Engineer: What surface does this antibody Fv cover on its target, the Sigma-54 factor interaction domain-containing protein from Methylocucumis oryzae?

Target: MFTVILPPLRERREDIIPLAKFFLDKHAREFGFGYQGMAQDAEQCLMAYPWPGNVRELENMMERAIVLSGGKTVEIEHLPADILEDKQTKQAPTLQQNLLDTGLNLQVEQLEKRLIQEALNKTGDNKAKAAQLLAISERSLWYKIKKYF

Starting Fv: VH: DVQLQESGPSLVKPSQTLSLTCSVTGDSISSGLWSWIRKFPGNRLEYMGYVYQGEYTYYNPSLKSRISITRDTSKNQYYLDLNSVTTEDTATYYCANALRMYWGQGTLVTVSA VL: DIVLTQSPATLSVTPGNSVSLSCRASQSVNNYLHWYQQKSHESPRLLIKFTSESVSGIPSRFSGSGSGTDFTLSINSVETEDFGMYFCQQAYSLPPTFGGGTKLEIK

The two are predicted to dock like this:
């Protein structure tokens, strides 16, 4: 008898999204729901997760997601909290290790630049709305824009 | 085979809560979707809602938060509570699995003074 | 809510003949349309899922077709056991909704 051994999902990450979509379609059809896809940020969470329960864990997570979405687009809110925490943890450790290589002041400056740019992009360069997004005063945003841009 | 059986009162007075039990055999309610559907006189069917694992529920907005669907996995039963009933709630009530693959026999509930 | 309109309300047929039952949706439901049969004093049973997909244990004389807003259940060579009510149901949008039914009766 010959047994086929497949590597864990963490070693074949290109399979995660195709398998996730397969399971969403499978379970939506078993429940009689429609399936309207998965949001990109939800896909990114799946790609970052280490999958300790492998394919079985992925299938269970997708079944729950299709139910919670009601057959609409699967959003990150339909994923378990621990996958969201793990995404944040993986990004944080990688960032923290690189940050120590380049020093505190430079890393604070780069983070502020990135957040300010993102807020301006989301608000169409509306500085008042960007300040609200960043939870800082317009005066503070104005000084940081002058400092960094 | 999966079997679903409704039980509860056949007569309920207006303003009371209608409470029904669905007993499931041949499958575990710990997984899957477990639904309530009712059929009014005149053959109109209405999907009422479902319960899923983790006690997640969906309710038809037409029931205006009068509805509660719960489960007890240790008894392999799930329940319908419909508050503040009127004569317009007179119907045959069905429990059903996986968006209506398996249906119970149905139980007629009459709301009358 | 998506309204499903079934026609005719009643269809009389001699066993051995073929029939078609219509279901029309108030807006597109893509292929998320299911068909049920309910005989007197019985619970509904699923006949066709997702417009045209077969269900295990259902005779092959039942078939479904259509898309979007217009759907048809066809029964080729009706048998005496087929008489009863037929309902369509959409699962495209919550809440799922049902048509008013077509009664299939002996001519």
């Amino acid at each position: 008898m010959f047994t086929v051994i497949l590597p864990p999902l963490r070693e074949r990450r290109e399979d995660i999204i195709p398998l996730a979509k397969f399971f969403l379609d499978k379970h939506a059809r078993e429940f009689g729901f429609g399936y309207q896809g998965m949001a990109q940020d939800a896909e990114q969470c799946l790609m970052a997760y280490p999958w300790p329960g492998n394919v079985r864990e992925l299938e269970n997570m997708m079944e729950r997601a299709i139910v919670l979405s009601g057959g609409k687009t699967v959003e990150i809110e339909h994923l378990p909290a621990d996958i969201l925490e793990d995404k944040q943890t993986k990004q944080a450790p990688t960032l923290q290790q690189n940050l120590l290589d380049t020093g505190l002041n430079l890393q604070v400056e780069q983070l502020e630049k990135r957040l300010i740019q993102e807020a301006l992009n989301k608000t169409g360069d509306n500085k008042a709305k960007a300040a609200q997004l960043l939870a800082i005063s317009e005066r503070s945003l104005w000084y940081k824009i002058k400092k960094y841009f | 085979d999966v079997q679903l059986q409704e039980s509860g009162p056949s007569l309920v007075k207006p303003s009371q809560t209608l409470s029904l039990t669905c007993s499931v055999t041949g499958d575990s309610i710990s997984s899957g979707l477990w639904s309530w559907i009712r059929k009014f006189p005149g053959n109109r069917l209405e999907y009422m809602g479902y319960v899923y694992q983790g006690e997640y529920t969906y309710y038809n907005p037409s029931l205006k938060s009068r509805i509660s669907i719960t489960r007890d996995t240790s008894k392999n039963q799930y329940y319908l509570d419909l508050n503040s009933v009127t004569t317009e709630d007179t119907a045959t009530y069905y429990c059903a699995n996986a968006l209506r693959m398996y249906w119970g026999q149905g139980t007629l509930v009459t709301v009358s003074a | 809510d998506i309204v499903l309109t079934q026609s005719p309300a009643t269809l009389s047929v001699t066993p051995g003949n073929s029939v078609s039952l219509s279901c029309r949706a108030s807006q597109s439901v893509n292929n998320y349309l299911h068909w049920y049969q309910q005989k007197s004093h019985e619970s509904p049973r699923l006949l066709i899922k997702f417009t045209s997909e077969s269900v295990s244990g259902i005779p092959s004389r039942f078939s479904g077709s259509g898309s979007g807003t217009d759907f048809t259940l066809s029964i080729n060579s009706v048998e005496t056991e087929d008489f009863g009510m037929y309902f369509c149901q959409q699962a495209y949008s919550l809440p799922p909704t049902f048509g008013g039914g077509t009664k299939l009766e002996i001519k």

Analyst: It covers two helix ends and the loops after them, around Arg29 to Gly34 and Glu63 to Gly70. The patch mixes hydrophobic side chains, charges and exposed backbone. Structures and outcomes here are all computed, and none is measured. Numbering is sequential along each chain; binder residues carry VH or VL, and the rest are the target's.

Engineer: Is VL Ala91→Gly + VL Tyr92→Gln likely to gain or lose affinity?

Analyst: It is expected to gain, and it becomes the running best. VL Ala91 only grazes the target loop, whereas VL Gly91 forms a backbone hydrogen bond with Gly34, perhaps because losing the methyl allows a closer approach. VL position 92 makes light contact either way. The pose shifts, bringing VL Tyr32 against Gly32 and Phe33, while VH Leu99 loses its packing on Phe31.

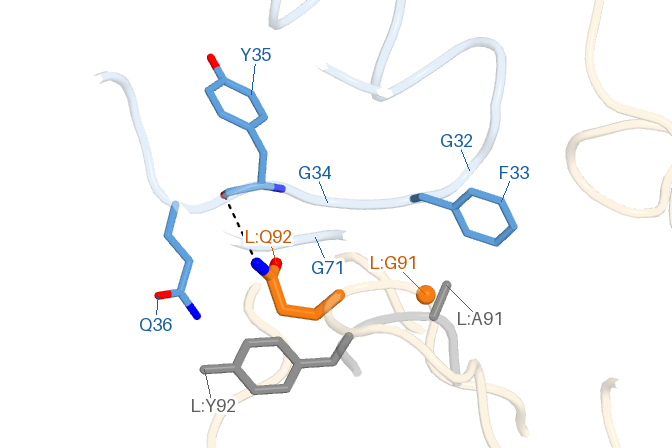
VL Ala91→Gly + VL Tyr92→Gln beside target Gly32 to Gln36 and Gly71, with old side chains gray, new ones orange and target residues blue. Only one of the repeated predictions is pictured each time, with dashes for its possible hydrogen bonds; the discussion ignores those that don't recur across predictions.

Engineer: Would VH Leu99→Gly + VL Ser93→Leu + VL Leu94→Met hurt binding?

Analyst: No, it is predicted to help, and all three carry forward. VL Leu93 rests on Gly71, where serine has no lasting contact. VL Met94 keeps leucine's packing against Phe33 and Gly70 and adds a backbone hydrogen bond to Gly70, while VL Gln92 bonds to Gly71's backbone. These gains may outweigh losing VH Leu99's backbone bond to Phe31.

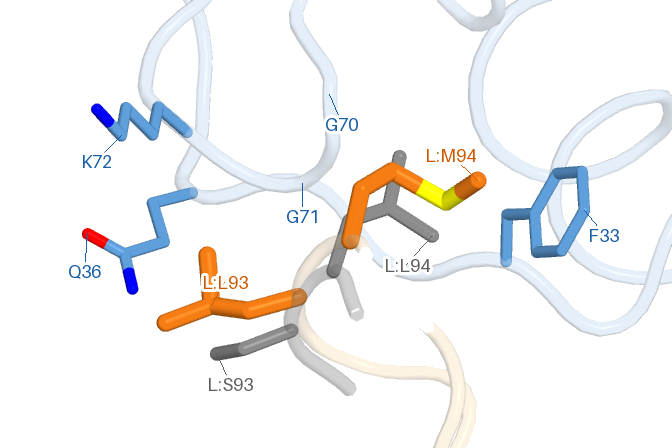
VL Leu94→Met + VL Ser93→Leu near target Phe33, Gly70 and Gly71.

Engineer: How would you classify the effect of VH Tyr52→Met + VH Gly99→Trp + VL Gly91→Leu?

Analyst: Predicted binding is greatly decreased. The mutant cannot be placed reliably, so its contacts offer no explanation. Methionine cannot reproduce VH Tyr52's hydroxyl bond to Glu63, and VL Leu91 might crowd Gly34, but both causes are conjecture.

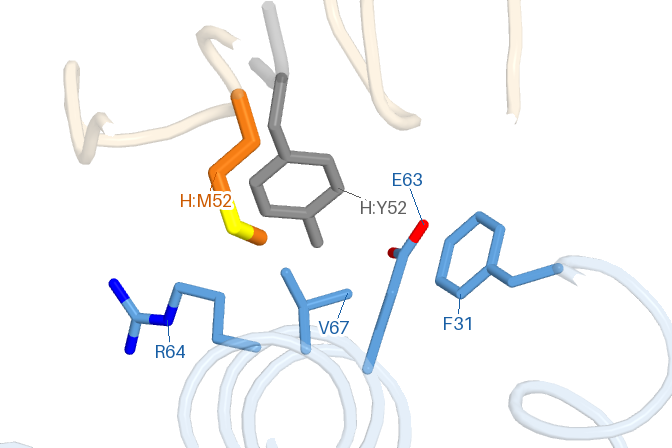
VH Tyr52→Met with target Glu63, Arg64 and Val67.

Engineer: What affinity change is expected for VH Gly32→Leu + VL Glu53→Ser?

Analyst: An expected decrease. VH Leu32 gains packing on Glu30 and Phe31 that glycine lacks, but VL Ser53 gives up the salt bridge to Arg29. The charge pair seems worth more than the added packing.

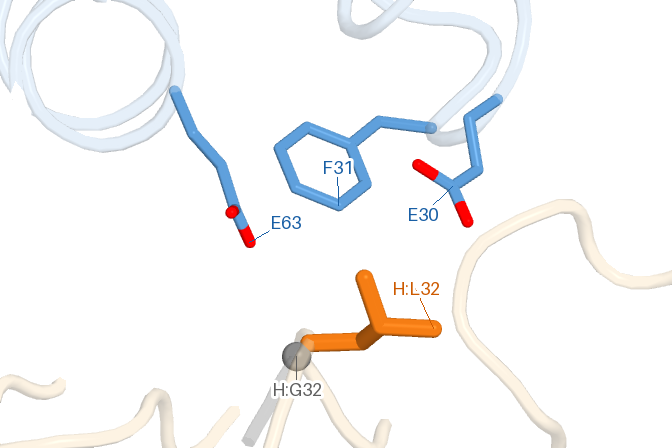
VH Gly32→Leu near target Glu30 and Phe31, with the old binder overlaid on the new pose.

Engineer: Is VH Tyr56→Ile + VL Pro96→Leu predicted to gain or lose affinity?

Analyst: It is predicted to gain, making this the running best. VH Ile56 lies against Arg64 and Leu68, where tyrosine covers Val67 and Leu68. VH Tyr50 gains a hydrogen bond to Val67's backbone, and VL Leu93 reaches Lys72. However, VL position 96 and VH Tyr50 ease off Phe33, and VL Tyr32 leaves Ala28 and Gly32. These mixed contacts don't clearly explain the gain.

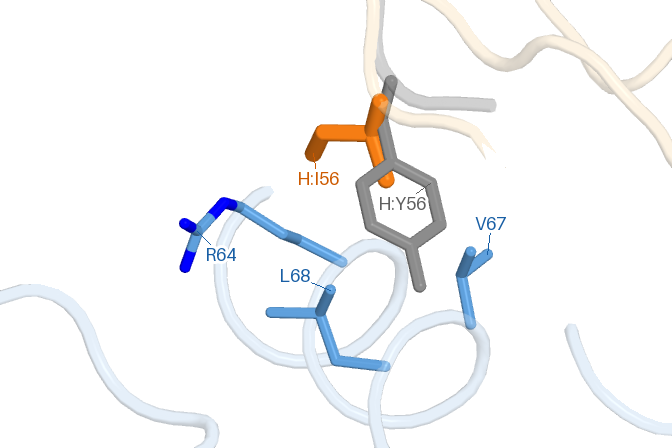
VH Tyr56→Ile with target Arg64, Val67 and Leu68.

Engineer: Would VH Ile56→Tyr + VL Leu93→Asn weaken the hold?

Analyst: Yes, it's predicted to. The tyrosine keeps the packing and adds a hydrogen bond to Arg64, but VL Asn93 only skims the loop where leucine presses on Gly71 and Lys72. Losing that nonpolar contact is a plausible cost.

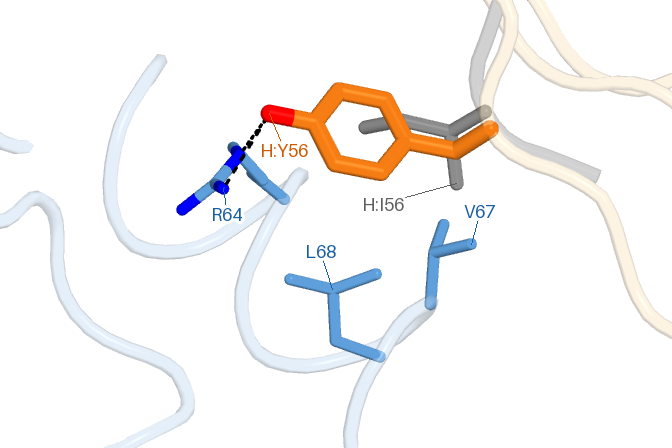
VH Ile56→Tyr with target Arg64, Val67 and Leu68.

Engineer: Is binding increased, decreased or unchanged with VH Ile56→Tyr + VH Arg100→Pro + VL Leu93→Ser?

Analyst: Sharply decreased, in the prediction. The tyrosine behaves as before, and VL position 93 again loses its packing. In addition, VH Pro100 drops arginine's hydrogen bonds to the Phe31 and Gly32 backbone. Proline cannot donate such bonds and may reshape the loop, which could explain the steeper fall.

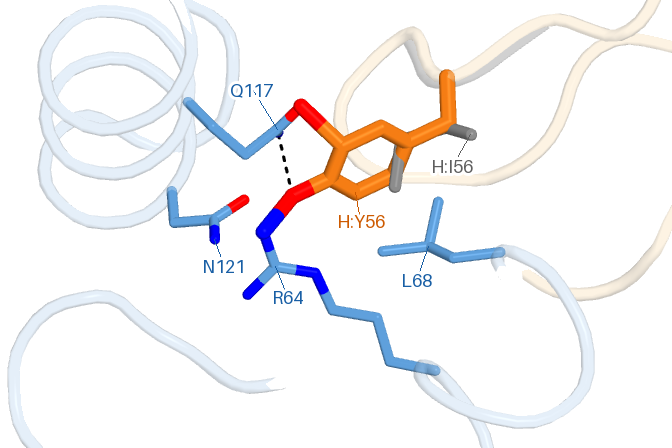
VH Ile56→Tyr near target Arg64 and Leu68, with the old binder overlaid on the new pose.

Engineer: What should happen to affinity with VH Tyr52→Phe + VH Gly99→Ile + VL Phe50→Lys?

Analyst: A large predicted drop. VH Phe52 keeps the packing but lacks the hydroxyl for Glu63. VL Lys50 replaces a ring lying on Arg29 and Gly32 with a positive charge that probably repels Arg29. VH Ile99 makes only glancing contact, and VH Arg100 loses its bond to Gly32. The blame can't be divided.

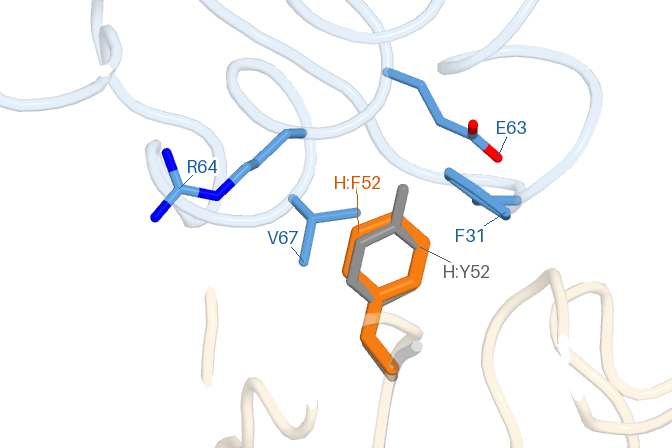
VH Tyr52→Phe with target Glu63, Arg64 and Val67.

Engineer: Does VH Ile56→Val + VH Gly99→Phe stand to gain or lose affinity?

Analyst: Likely neither; predicted affinity holds, and the running best stays. The shorter valine draws back from Arg64 and Leu68, while VH Phe99 settles on Phe31 and Gly32, where glycine offers little. The effects may cancel.

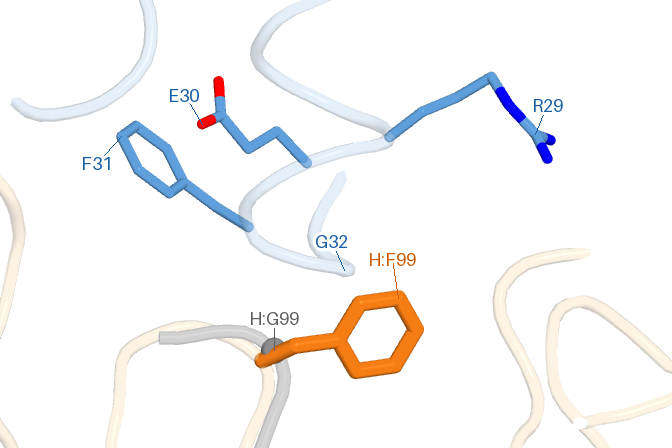
VH Gly99→Phe near target Phe31 and Gly32, with the old binder overlaid on the new pose.

Engineer: Would VH Tyr52→Ile + VL Phe50→Asn hurt?

Analyst: Yes, modelled binding weakens. VH Ile52 keeps Arg64 and Val67 but loses Glu63. VL Asn50 trades ring packing for a hydrogen bond to Arg29's backbone, and VH Arg100 releases Gly32. New contacts, including a bond from VH Gln53 to Glu63, apparently don't compensate.

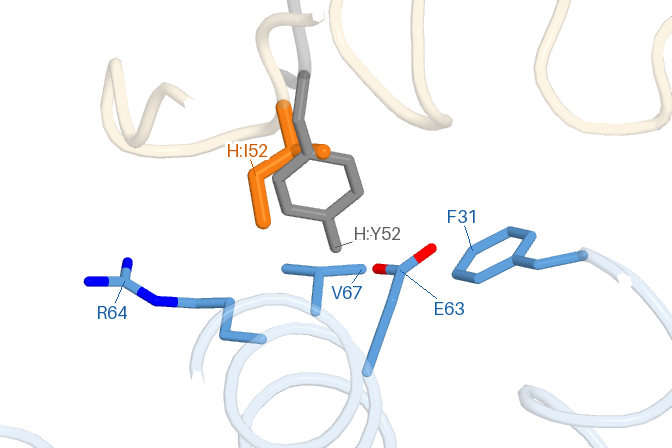
VH Tyr52→Ile with target Glu63, Arg64 and Val67.

Engineer: How do you classify VH Gly54→Leu + VH Glu55→Gly + VL Tyr32→Trp?

Analyst: Predicted binding is essentially unchanged, so it isn't kept. From previously idle positions, VH Leu54 reaches Leu120 and Phe149, and VH Gly55 brushes Asp125 and Lys127. VL Trp32 extends tyrosine's coverage to Ala28, Arg29 and Gly32, and VH Arg71 forms a salt bridge with Asp125. The contacts don't explain why this brings no benefit.

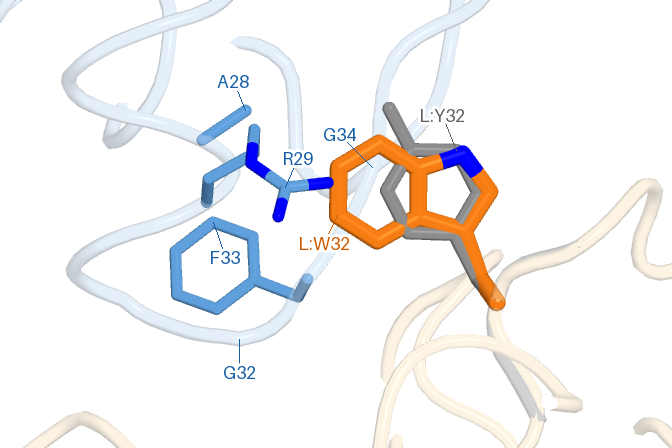
VL Tyr32→Trp near target Ala28, Arg29 and Gly32 to Gly34, with the old binder overlaid on the new pose.

Engineer: What is the expected affinity change for VH Tyr52→Ser + VH Ala98→Met?

Analyst: A large computed decrease. The small serine loses Glu63 and Arg64 and scarcely reaches Val67. VH Met98 loses alanine's contact with Phe31, and VH Arg100 lets go of the Phe31 and Gly32 backbone, perhaps because methionine displaces the loop. VH Ile56 picks up Val67, but both halves of the site suffer.

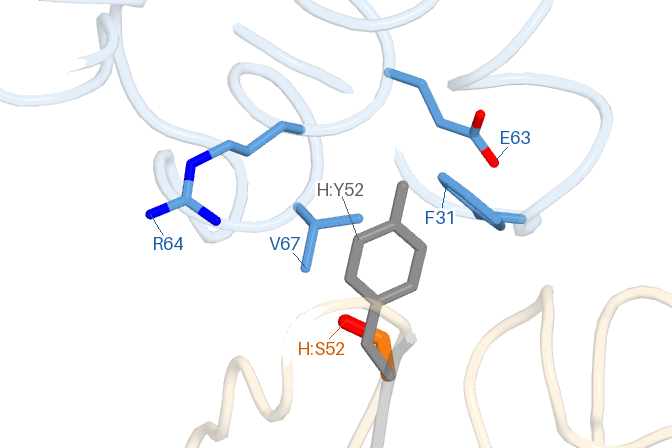
VH Tyr52→Ser with target Phe31, Glu63, Arg64 and Val67.

Engineer: Is a gain or loss likelier for VH Leu33→Glu + VL Phe50→Asp?

Analyst: A heavy loss is predicted, and no dependable pose emerges. In the running best, VH Leu33 sits on Phe33 and Val67, and VL Phe50 on Arg29 and Gly32. Carboxylates would probably sacrifice that packing and be costly to bury, even near an arginine.

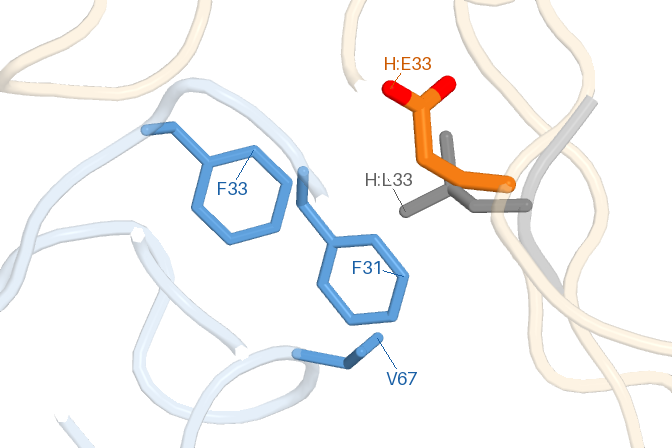
VH Leu33→Glu near target Phe31, Phe33 and Val67, with the mutant overlaid on the earlier pose.

Engineer: Would VH Gln53→Glu + VH Gly54→Leu + VH Glu55→Gly harm binding?

Analyst: No, no real effect is predicted, and it isn't adopted. VH Glu53 puts a like charge near Glu63, which glutamine only brushes. VH Leu54 again meets Leu120 and Phe149, with VH Gly55 skimming Asp125 and Lys127. Repulsion and packing may offset each other, or both may matter little.

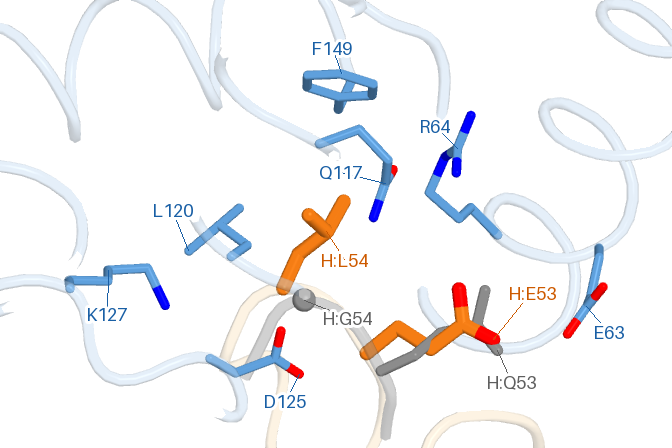
VH Gly54→Leu + VH Gln53→Glu near target Glu63, Leu120 and Phe149, with the old binder overlaid on the new pose.

Engineer: Which design comes out best overall?

Analyst: The one with VH Tyr56→Ile + VH Leu99→Gly + VL Ala91→Gly + VL Tyr92→Gln + VL Ser93→Leu + VL Leu94→Met + VL Pro96→Leu. It is predicted to bind far better than the start, with a confidently modelled interface.

Its sequence: VH: DVQLQESGPSLVKPSQTLSLTCSVTGDSISSGLWSWIRKFPGNRLEYMGYVYQGEITYYNPSLKSRISITRDTSKNQYYLDLNSVTTEDTATYYCANAGRMYWGQGTLVTVSA VL: DIVLTQSPATLSVTPGNSVSLSCRASQSVNNYLHWYQQKSHESPRLLIKFTSESVSGIPSRFSGSGSGTDFTLSINSVETEDFGMYFCQQGQLMPLTFGGGTKLEIK

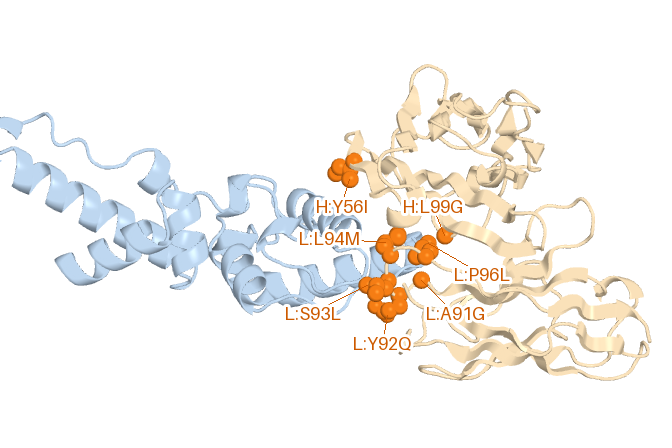
The final complex, with the target pale blue, the binder pale orange and side chains that differ from the start as orange spheres.

Engineer: What does this target want from a binder?

Analyst: The predictions favor hydrogen bonds to its exposed backbone, surrounded by nonpolar packing, though the changes come in groups and individual roles are inferred.

Around Phe31 to Gly34, they favor small residues at VL Gly91 and VH Ala98, donors at VH Arg100 and VL His34, and a ring at VL position 32. Arg29 suits aromatic VL Phe50 and acidic VL Glu53. The Glu63 to Leu68 helix suits VH Tyr52's ring and hydroxyl, VH Tyr50, and aliphatic VH Leu33 and VH Ile56. The following loop takes a hydrogen bond from VL Gln92 and hydrophobic packing from VL Leu93 and VL Met94.

They disfavor mutants that put charges at VH position 33 or VL position 50, make VL position 93 small and polar, or replace VH Tyr52, VH Arg100 or VL Glu53. Extra contact toward Leu120 and Phe149 brings no predicted gain.